Q: The target is an EthD family reductase from Streptomyces apricus, and the binder is an antibody Fv.

Target: MIKMVMTLKRREGMTHDEFTHYQRNVHRPLLMSIPEAEQYIRRFVVSYPVPVPNCPEPDYDSVVETWFDTMDDLNALLFSENFLKTVDPDHKNFVDLNSFGSIISEEEVVIGADLTG

Starting design: VH: EVQLQESGPSLVKPSQTLSLTCSVTGDSVDIGFWSWIRKFPGNKLEYMGYIDFLEDTYYHPSLKSRISITRDTSKNQYYLQLNSVTTEDTATYYCARLGFDYWGQGTSVTVSS VL: DIVLTQSPATLSVTPGDSVSLSCRASQSVESDLHWYQQKSHESPRLLIKYASRLASGIPSRFSGSGSGTDFTLSINSVETEDFGMYFCQQSYSEPTTFGGGTKLEIK

Predicted starting complex, target first:
């Protein structure tokens, strides 16, 4: 099981609410519209920051986690024509690409191996 | 300081087109989502729709056949056009950026013969 | 459309009382529920964002709680400036919708 983690910051001039709206109502449906997303994505989770008293504003507007069975499945999505020509180019419409971060990782579950959701 | 200000007629006859302008200062309409909301007599709020920075629009399904939202980035304005109005369109009309932290003062529109 | 049902429709209180206003959604909106105050002849003012996050400049006597379908706006020790209409709004699903409002009035 391979997981891609992406950290997303809203583009200059966009508010957090507008970023969240775009990601939920424009970008996410666009991703889910391509056949490779249904075929290869096993789990897709978006985390939105919550305010924490006495802490600085978060550096990111969302964190996206996407699970795949194998590295080959991850590559089959990310290098597909549908992803490269329609989904990936949409990131510039709402994401500050200079602040974009990603890792491809394997999870080690230390606590909570039986959590759902 | 971000400010939004509605302008347009306060009285419109049935079957005519209602046209309103939102003038924005302290922020730019060439990014973000720019909305129209109305409040009916009896204090019911209805979200009408928005135009975004890609010029894509969203319209409430009940209004989709009659509504148009446009913008002019050179004037930093965006507009509401509501066709074929009836007395049921009598309301106070607000412009607001999505997230609704800032609203215009509202403009009262009466549809009456 | 997601229907937001606010109760009570009217709440009559004396300044200094503590009150709670309810908003119930017809389906889960997770935490994407927001609260607004509107006084006579004014524009709506954002009070609470994302169920429990106090908006900038809003007094700490206001608080929000809930998730899913059941949400509460609480006002601890109502002040005379708090009388007016209160609306909830969901941003979870298009179209965004508002509740019918609760009128907070002086007893």
């Amino acid at each position: 099981m391979i997981k891609m983690v992406m950290t997303l910051k809203r583009r200059e001039g966009m508010t957090h609410d507008e970023f969240t709206h775009y990601q939920r109502n424009v970008h996410r449906p666009l991703l889910m519209s391509i056949p490779e997303a249904e075929q290869y994505i096993r789990r897709f989770v978006v985390s939105y920051p919550v305010p924490v008293p006495n802490c600085p504003e978060p550096d990111y507007d969302s964190v996206v986690e996407t699970w795949f069975d194998t590295m080959d499945d991850l590559n089959a999505l990310l290098f597909s024509e549908n992803f490269l020509k329609t989904v990936d180019p949409d990131h510039k419409n709402f994401v500050d690409l200079n602040s974009f971060g990603s890792i491809i990782s394997e999870e080690e579950v230390v606590i909570g191996a039986d959590l759902t959701g | 300081e971000v400010q939004l200000q509605e302008s347009g007629p306060s009285l419109v006859k049935p079957s005519q087109t209602l046209s309103l302008t939102c003038s924005v200062t302290g922020d730019s309409v060439d990014i973000g989502f720019w909305s129209w909301i109305r409040k009916f007599p009896g204090n019911k709020l209805e979200y009408m729709g928005y135009i975004d920075f890609l010029e894509d629009t969203y319209y409430h399904p009940s209004l989709k056949s009659r509504i148009s939202i446009t913008r002019d980035t050179s004037k930093n304005q965006y507009y509401l056009q509501l066709n074929s109005v009836t007395t049921e369109d009598t309301a106070t009309y607000y412009c607001a950026r999505l997230g609704f932290d800032y609203w215009g003062q509202g403009t009262s529109v009466t549809v009456s013969s | 459309d997601i229907v937001l049902t606010q109760s009570p429709a009217t709440l009559s209180v004396t300044p200094g009382d503590s009150v709670s206003l309810s908003c119930r959604a017809s389906q889960s909106v997770e935490s994407d529920l927001h609260w607004y105050q509107q006084k006579s002849h004014e524009s709506p003012r954002l009070l609470i964002k994302y169920a429990s996050r106090l908006a900038s400049g809003i007094p700490s006597r206001f608080s929000g709680s809930g998730s899913g379908t059941d949400f509460t706006l609480s006002i601890n020790s109502v002040e005379t400036e708090d009388f007016g209409m209160y609306f909830c709004q969901q941003s979870y699903s298009e179209p965004t919708t508002f509740g019918g409002g609760t009128k907070l009035e002086i007893k």

How does this design sit on the target?

A: Every structure and outcome here is a computed prediction, with no assay behind it. Numbering is sequential along each chain; binder residues carry VH or VL, and all others are the target's.

VH Phe33 and VH Leu98 rest on a helix at Glu18 and His21, while VH Phe53 lies against Met14, Tyr22 and Asn93. VH Tyr50 and VL Glu94 hydrogen-bond to His21. Salt bridges join VH Arg97 to Glu18, VL Lys49 to Asp17, and VL Asp32 to Arg24.

Q: Do VH p.Gly32His, p.Leu54Arg and p.Leu98Met undermine what the starting design does well?

A: No, they are predicted to build on it, and this candidate becomes the running best. VH His32 packs against and hydrogen-bonds to Glu18, which glycine hardly reaches. VH Arg54 trades leucine's Asn93 contact for packing and a hydrogen bond at Tyr22. VH Met98 keeps Glu18 and His21 but leaves Asp17. The new polar contacts may outweigh the loss of VH Arg97's bonds to Gly13 and Glu18, though no swap can be credited alone.

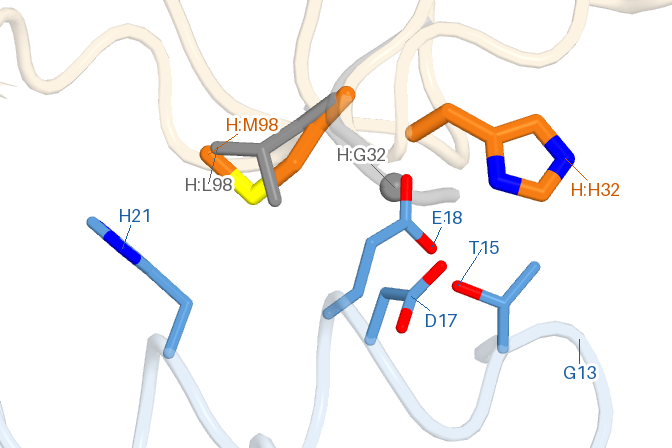
VH p.Leu98Met and p.Gly32His, with old side chains gray, new ones orange, and target residues including Asp17, Glu18 and His21 blue. Dashes in these pictures mark polar contacts in a single prediction; the discussion ignores those that don't recur across predictions.

Q: What is your verdict on VH p.Arg54Lys with VL p.Asp32Ile: a help, a hindrance, or neither?

A: A predicted hindrance, so neither stays. VH Lys54 keeps the Tyr22 hydrogen bond, touches Asn93 and adds a salt bridge to Asp90. Uncharged VL Ile32, however, gives up the bridge to Arg24, plausibly the greater cost.

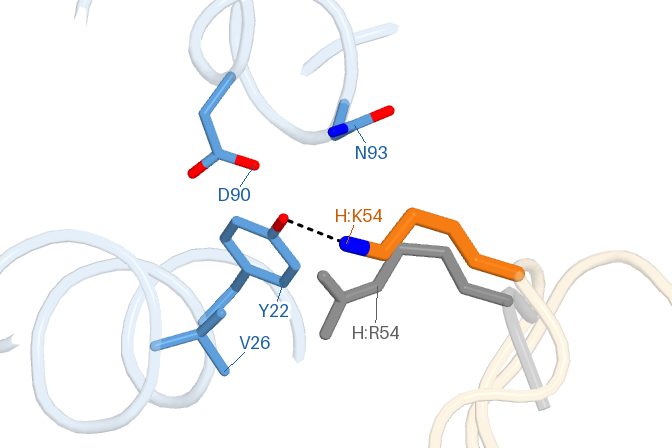
VH p.Arg54Lys near target Tyr22, Asp90 and Asn93.

Q: Does the candidate with VL p.Asp32Glu and p.Ser52Ile bind more tightly than the running best?

A: Yes, it is modelled to bind more tightly, and both swaps carry forward. VL Glu32 preserves the charge pairing with Arg24. Where serine only grazes Pro51, VL Ile52 settles against Pro51 and Pro53, whose nonpolar rings probably suit a hydrophobic neighbour.

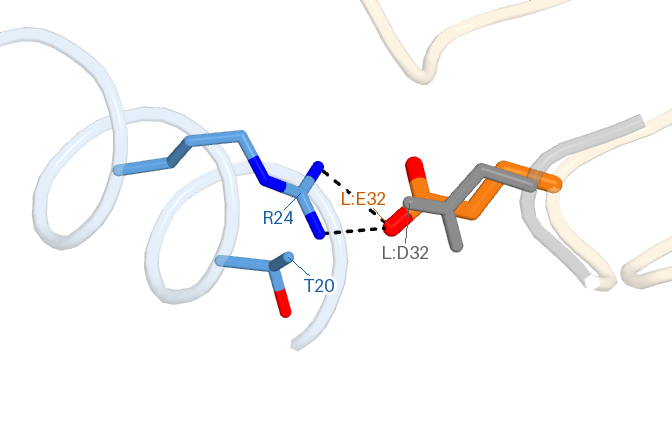
VL p.Asp32Glu beside target Thr20 and Arg24.

Q: Is VH p.His32Asn with p.Phe33Leu a gain, a loss, or neutral?

A: A large predicted loss, and it is dropped. The swaps replace both rings lying on Glu18, with VH Phe33 also covering His21. Smaller side chains may fit this surface poorly, but the candidate cannot be placed reliably, so its contacts are unknown.

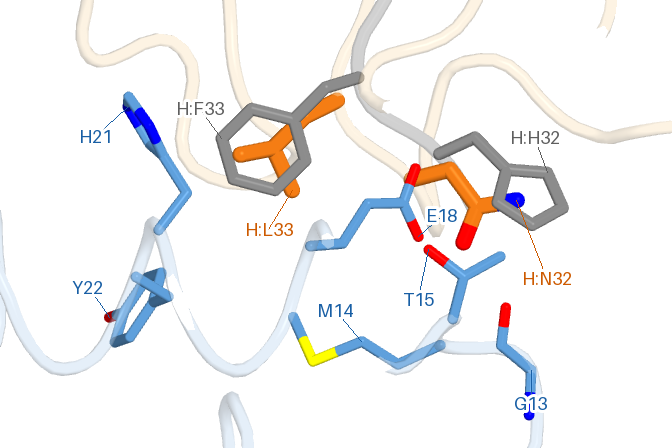
VH p.Phe33Leu and p.His32Asn with target Glu18, His21 and Tyr22.

Q: Do VH p.Arg54Trp and p.Arg97His undermine the running best?

A: Yes, severely in the prediction, so both are discarded. VH Arg54 bonds to Tyr22 in the running best, whereas VH Arg97 only brushes Thr15. Rigid, bulky tryptophan may not fit where flexible arginine does, but there is no dependable pose to confirm that.

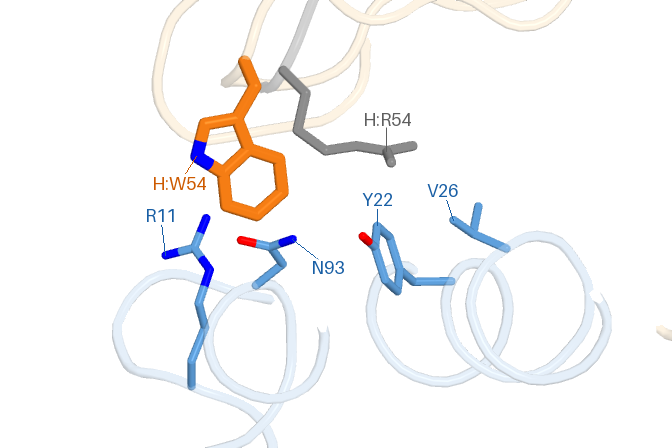
VH p.Arg54Trp among target Arg11, Tyr22, Val26 and Asn93.

Q: Is VH p.Arg54Trp with VL p.Tyr50Glu a help, a hindrance, or neither?

A: A major computed hindrance, also set aside, and again the placement is uncertain. VL Tyr50 normally touches His16 and Pro51 and hydrogen-bonds to Asp17, which could repel a glutamate. VH Trp54 is common to this loss and the previous one, making it suspect without isolating it.

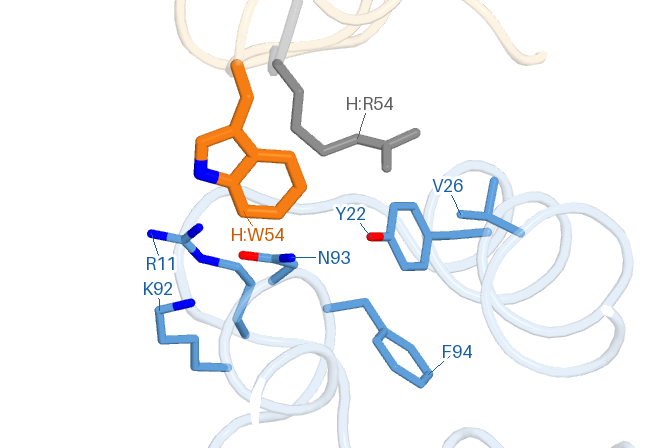
VH p.Arg54Trp with target Tyr22, Lys92, Asn93 and Phe94.

Q: Do VH p.Phe33Lys and VL p.Glu94His tighten binding?

A: No; predicted binding is far weaker, and the running best stands. VH Phe33 covers Glu18 and His21, and VL Glu94 meets His21 and Asn25. Losing an aromatic face and an acid around His21 may unseat the binder, though no trustworthy arrangement emerges to show how.

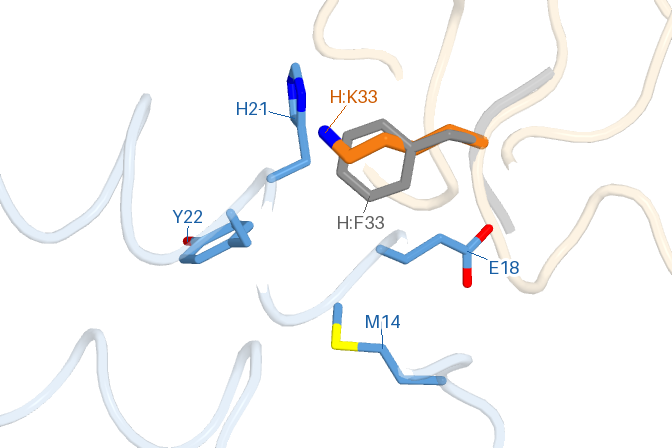
VH p.Phe33Lys laid onto the earlier design's pose, with target Glu18, His21 and Tyr22.

Q: How would you label VH p.Tyr50Val with VL p.Tyr50Arg and p.Tyr92Phe: gain, loss, or neutral?

A: Neutral by prediction, so none is adopted. VH Val50 loses the His21 hydrogen bond, while VH Tyr58 gains contact with His21 and Val26. VL Arg50 leaves His16 and Asp17 but keeps Pro51 and forms a salt bridge with Glu57. VL Phe92 skims Arg24, as tyrosine does. The gains and losses appear to cancel.

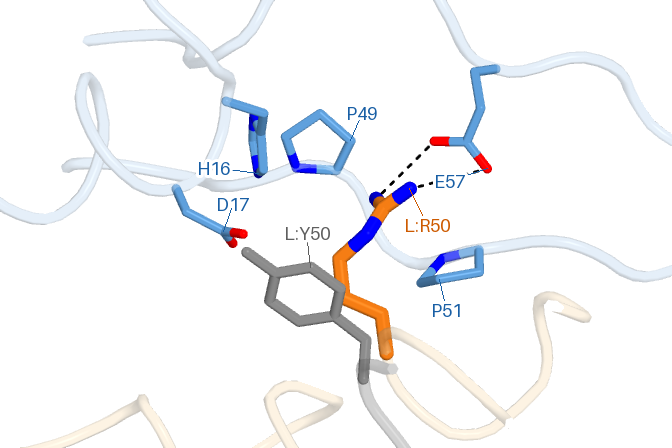
VL p.Tyr50Arg with target His16, Asp17, Pro51 and Glu57.

Q: Do VH p.Tyr50Asn and VL p.Tyr92Thr undermine what already works?

A: Yes, they are predicted to undermine it and are left behind. VH Asn50 loses tyrosine's packing and hydrogen bond at His21, and VL Thr92 remains marginal at Arg24. Unlike the previous candidate, this one gains no compensating contacts, which may explain the difference.

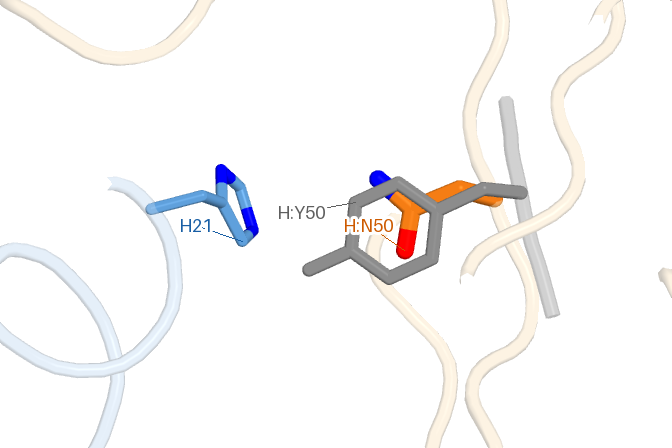
VH p.Tyr50Asn beside target His21.

Q: Your verdict on VH p.Ile31Thr, p.Arg54Ile and p.Met98Leu?

A: A hindrance in the model, so the running best holds. VH Thr31 stays peripheral, and VH Leu98 covers Glu18 and His21 as methionine does. VH Ile54 cannot make arginine's hydrogen bond to Tyr22, a likely cost, and VL Ile52 also slips off Pro53.

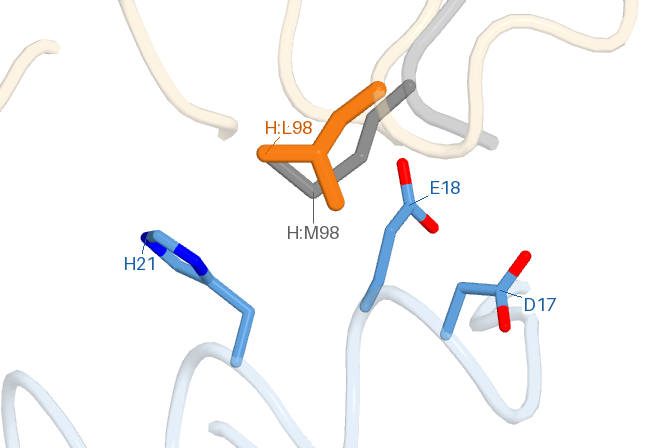
VH p.Met98Leu near target Asp17, Glu18 and His21.

Q: Does the candidate with VL p.Lys49Val, p.Tyr50Asn and p.Tyr92Val bind more tightly?

A: No; binding is expected to be far weaker, and it is dropped. Asp17 loses both its salt bridge from the framework residue VL Lys49 and its hydrogen bond from VL Tyr50. VL Asn50 retains Pro51, and VL Val92 scarcely meets Arg24. Stripping a carboxylate of these partners probably costs more than a new bridge from VL Glu30 to Arg24 repays.

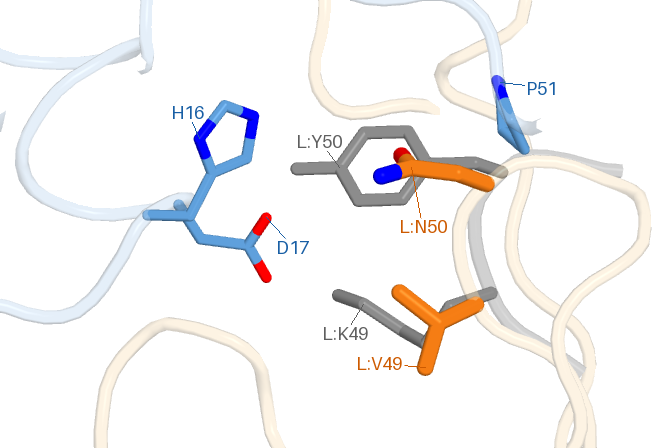
VL p.Tyr50Asn and p.Lys49Val with target His16, Asp17 and Pro51.

Q: Gain, loss, or neutral for VH p.Glu55Gly with p.Asp101Glu?

A: A predicted gain, and both join the running best. Neither position holds a steady contact with the target before or after. Elsewhere, VH Ile31 regains Gly13, and VL Tyr92 makes a backbone hydrogen bond to Arg24. The loops may settle differently, but contacts at the swapped positions do not explain the result.

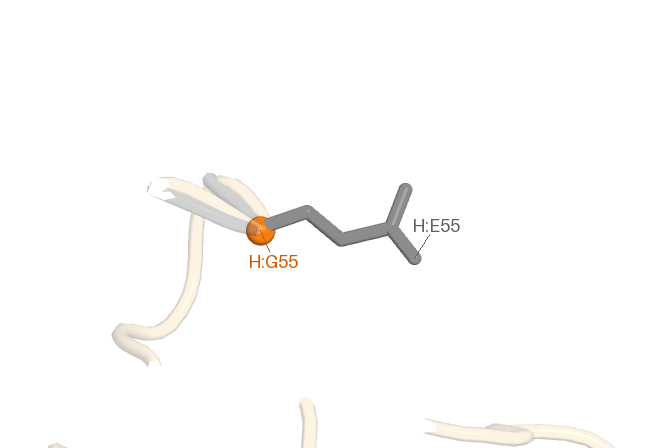
VH p.Glu55Gly, with no target residue close enough to draw.

Q: Do VH p.Ile31Val and VL p.Ala55Leu undermine the running best?

A: No, the candidate is predicted to keep pace, though it is not adopted. VH Val31 touches Gly13 as isoleucine does, so the extra carbon seems dispensable. VL position 55 makes no lasting contact with either side chain.

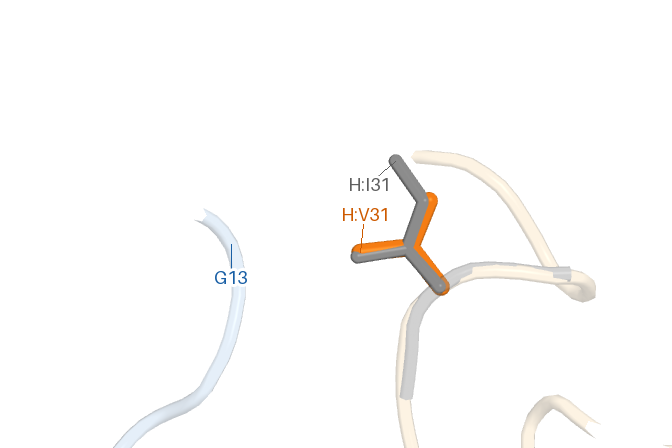
VH p.Ile31Val beside target Gly13.

Q: Do VH p.His32Trp and p.Phe53Ala with VL p.Glu32Ser help, hinder, or neither?

A: They greatly hinder predicted binding, and none is kept. They replace VH His32 at Glu18, remove the VH Phe53 ring from Met14, Tyr22 and Asn93, and take away VL Glu32's charge opposite Arg24. Any of these could matter, and without a credible pose their effects cannot be separated.

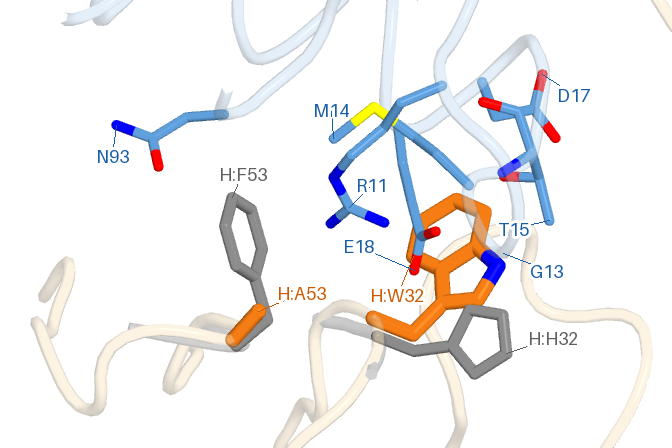
VH p.His32Trp and p.Phe53Ala laid onto the earlier design's pose, with target Met14, Glu18 and Asn93.

Q: Does VH p.Ile31Val with VL p.Glu30Leu give tighter binding?

A: Yes, computed binding is tighter, making this the running best. VH Val31 keeps Gly13, and VL Leu30 reaches Tyr48, where glutamate has no stable contact. Leucine against an aromatic ring is the likelier source of the gain, since the valine also appears in a neutral candidate, but neither swap is tested alone.

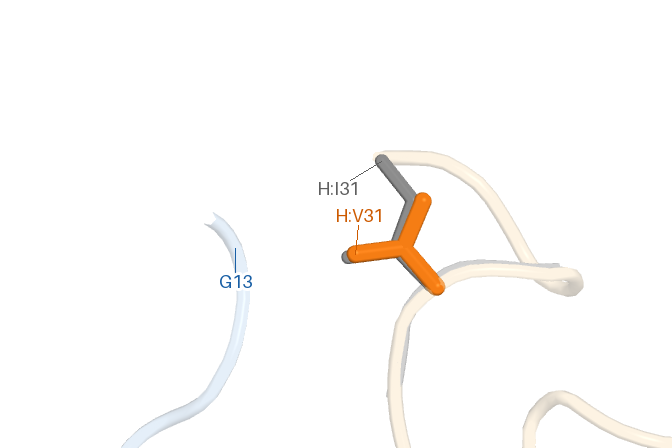
VH p.Ile31Val next to target Gly13.

Q: How would you label VH p.Phe33Leu with p.Arg54Leu?

A: A predicted loss, so neither carries forward. VH Leu33 keeps the backbone hydrogen bond to Glu18 and still covers Glu18 and His21, but misses Tyr22. VH Leu54 also leaves Tyr22, touching Asn93 instead. Losing both packing and hydrogen bonding at that tyrosine is a plausible cause.

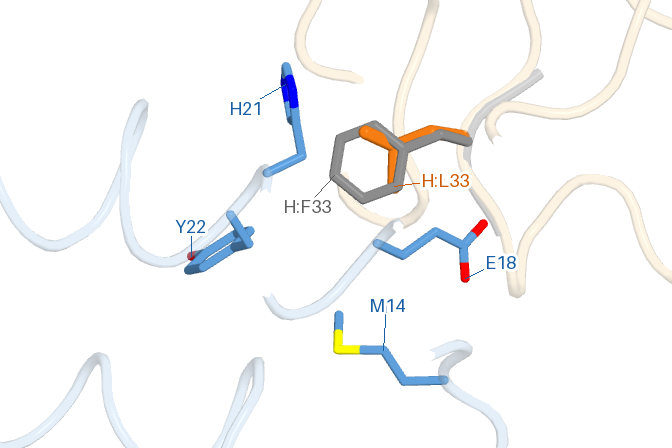
VH p.Phe33Leu with target Met14, Glu18, His21 and Tyr22.

Q: Do VH p.Phe53Ile and VL p.Ile52Leu undermine the running best?

A: Yes, heavily in the prediction, and both are rejected. VH Ile53 loses Tyr22 and only grazes Arg11, Met14 and Asn93. VL Leu52 holds Pro51 but loses Pro53. Both swaps remain hydrophobic, which suggests that shape matters too.

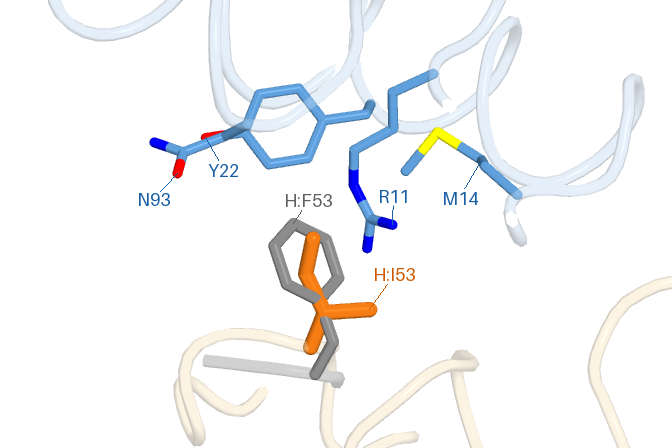
VH p.Phe53Ile among target Arg11, Met14, Tyr22 and Asn93.

Q: Which design comes out best overall?

A: This one: VH: EVQLQESGPSLVKPSQTLSLTCSVTGDSVDVHFWSWIRKFPGNKLEYMGYIDFRGDTYYHPSLKSRISITRDTSKNQYYLQLNSVTTEDTATYYCARMGFEYWGQGTSVTVSS VL: DIVLTQSPATLSVTPGDSVSLSCRASQSVLSELHWYQQKSHESPRLLIKYAIRLASGIPSRFSGSGSGTDFTLSINSVETEDFGMYFCQQSYSEPTTFGGGTKLEIK

It carries VH p.Ile31Val, p.Gly32His, p.Leu54Arg, p.Glu55Gly, p.Leu98Met and p.Asp101Glu, with VL p.Glu30Leu, p.Asp32Glu and p.Ser52Ile. It is predicted to bind far better than the start, with a confidently modelled interface.

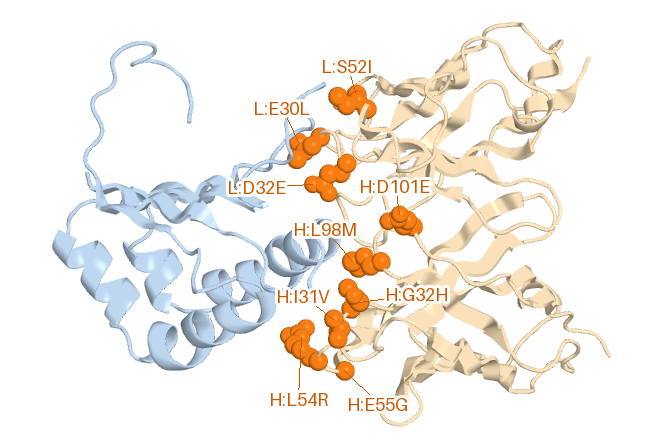
The whole final complex, with the target pale blue, the binder pale orange, and side chains that differ from the start as orange spheres.

Q: What does this target want from a binder?

A: Because the swaps come in groups, preferences at single positions are inferences. The predictions favor aromatic rings at VH 33 and VH 53, covering Glu18, His21, Tyr22 and Met14, with VH Met98 alongside. Around them, they favor hydrogen-bond partners: VH His32 for Glu18, VH Arg54 for Tyr22, VH Tyr50 for His21 and VL Tyr50 for Asp17, although those tyrosines seem replaceable when other contacts compensate.

They also favor opposite charges, with VL Lys49 facing Asp17 and an acid at VL 32 facing Arg24. On the neighbouring target loop, hydrophobic VL Leu30 suits Tyr48, and VL Ile52 suits Pro51 and Pro53. Candidates fare worse in the predictions when they remove the rings at VH 33 or VH 53, put tryptophan or an aliphatic residue at VH 54, replace VH His32 with asparagine or tryptophan, or neutralize VL 32 or VL 49.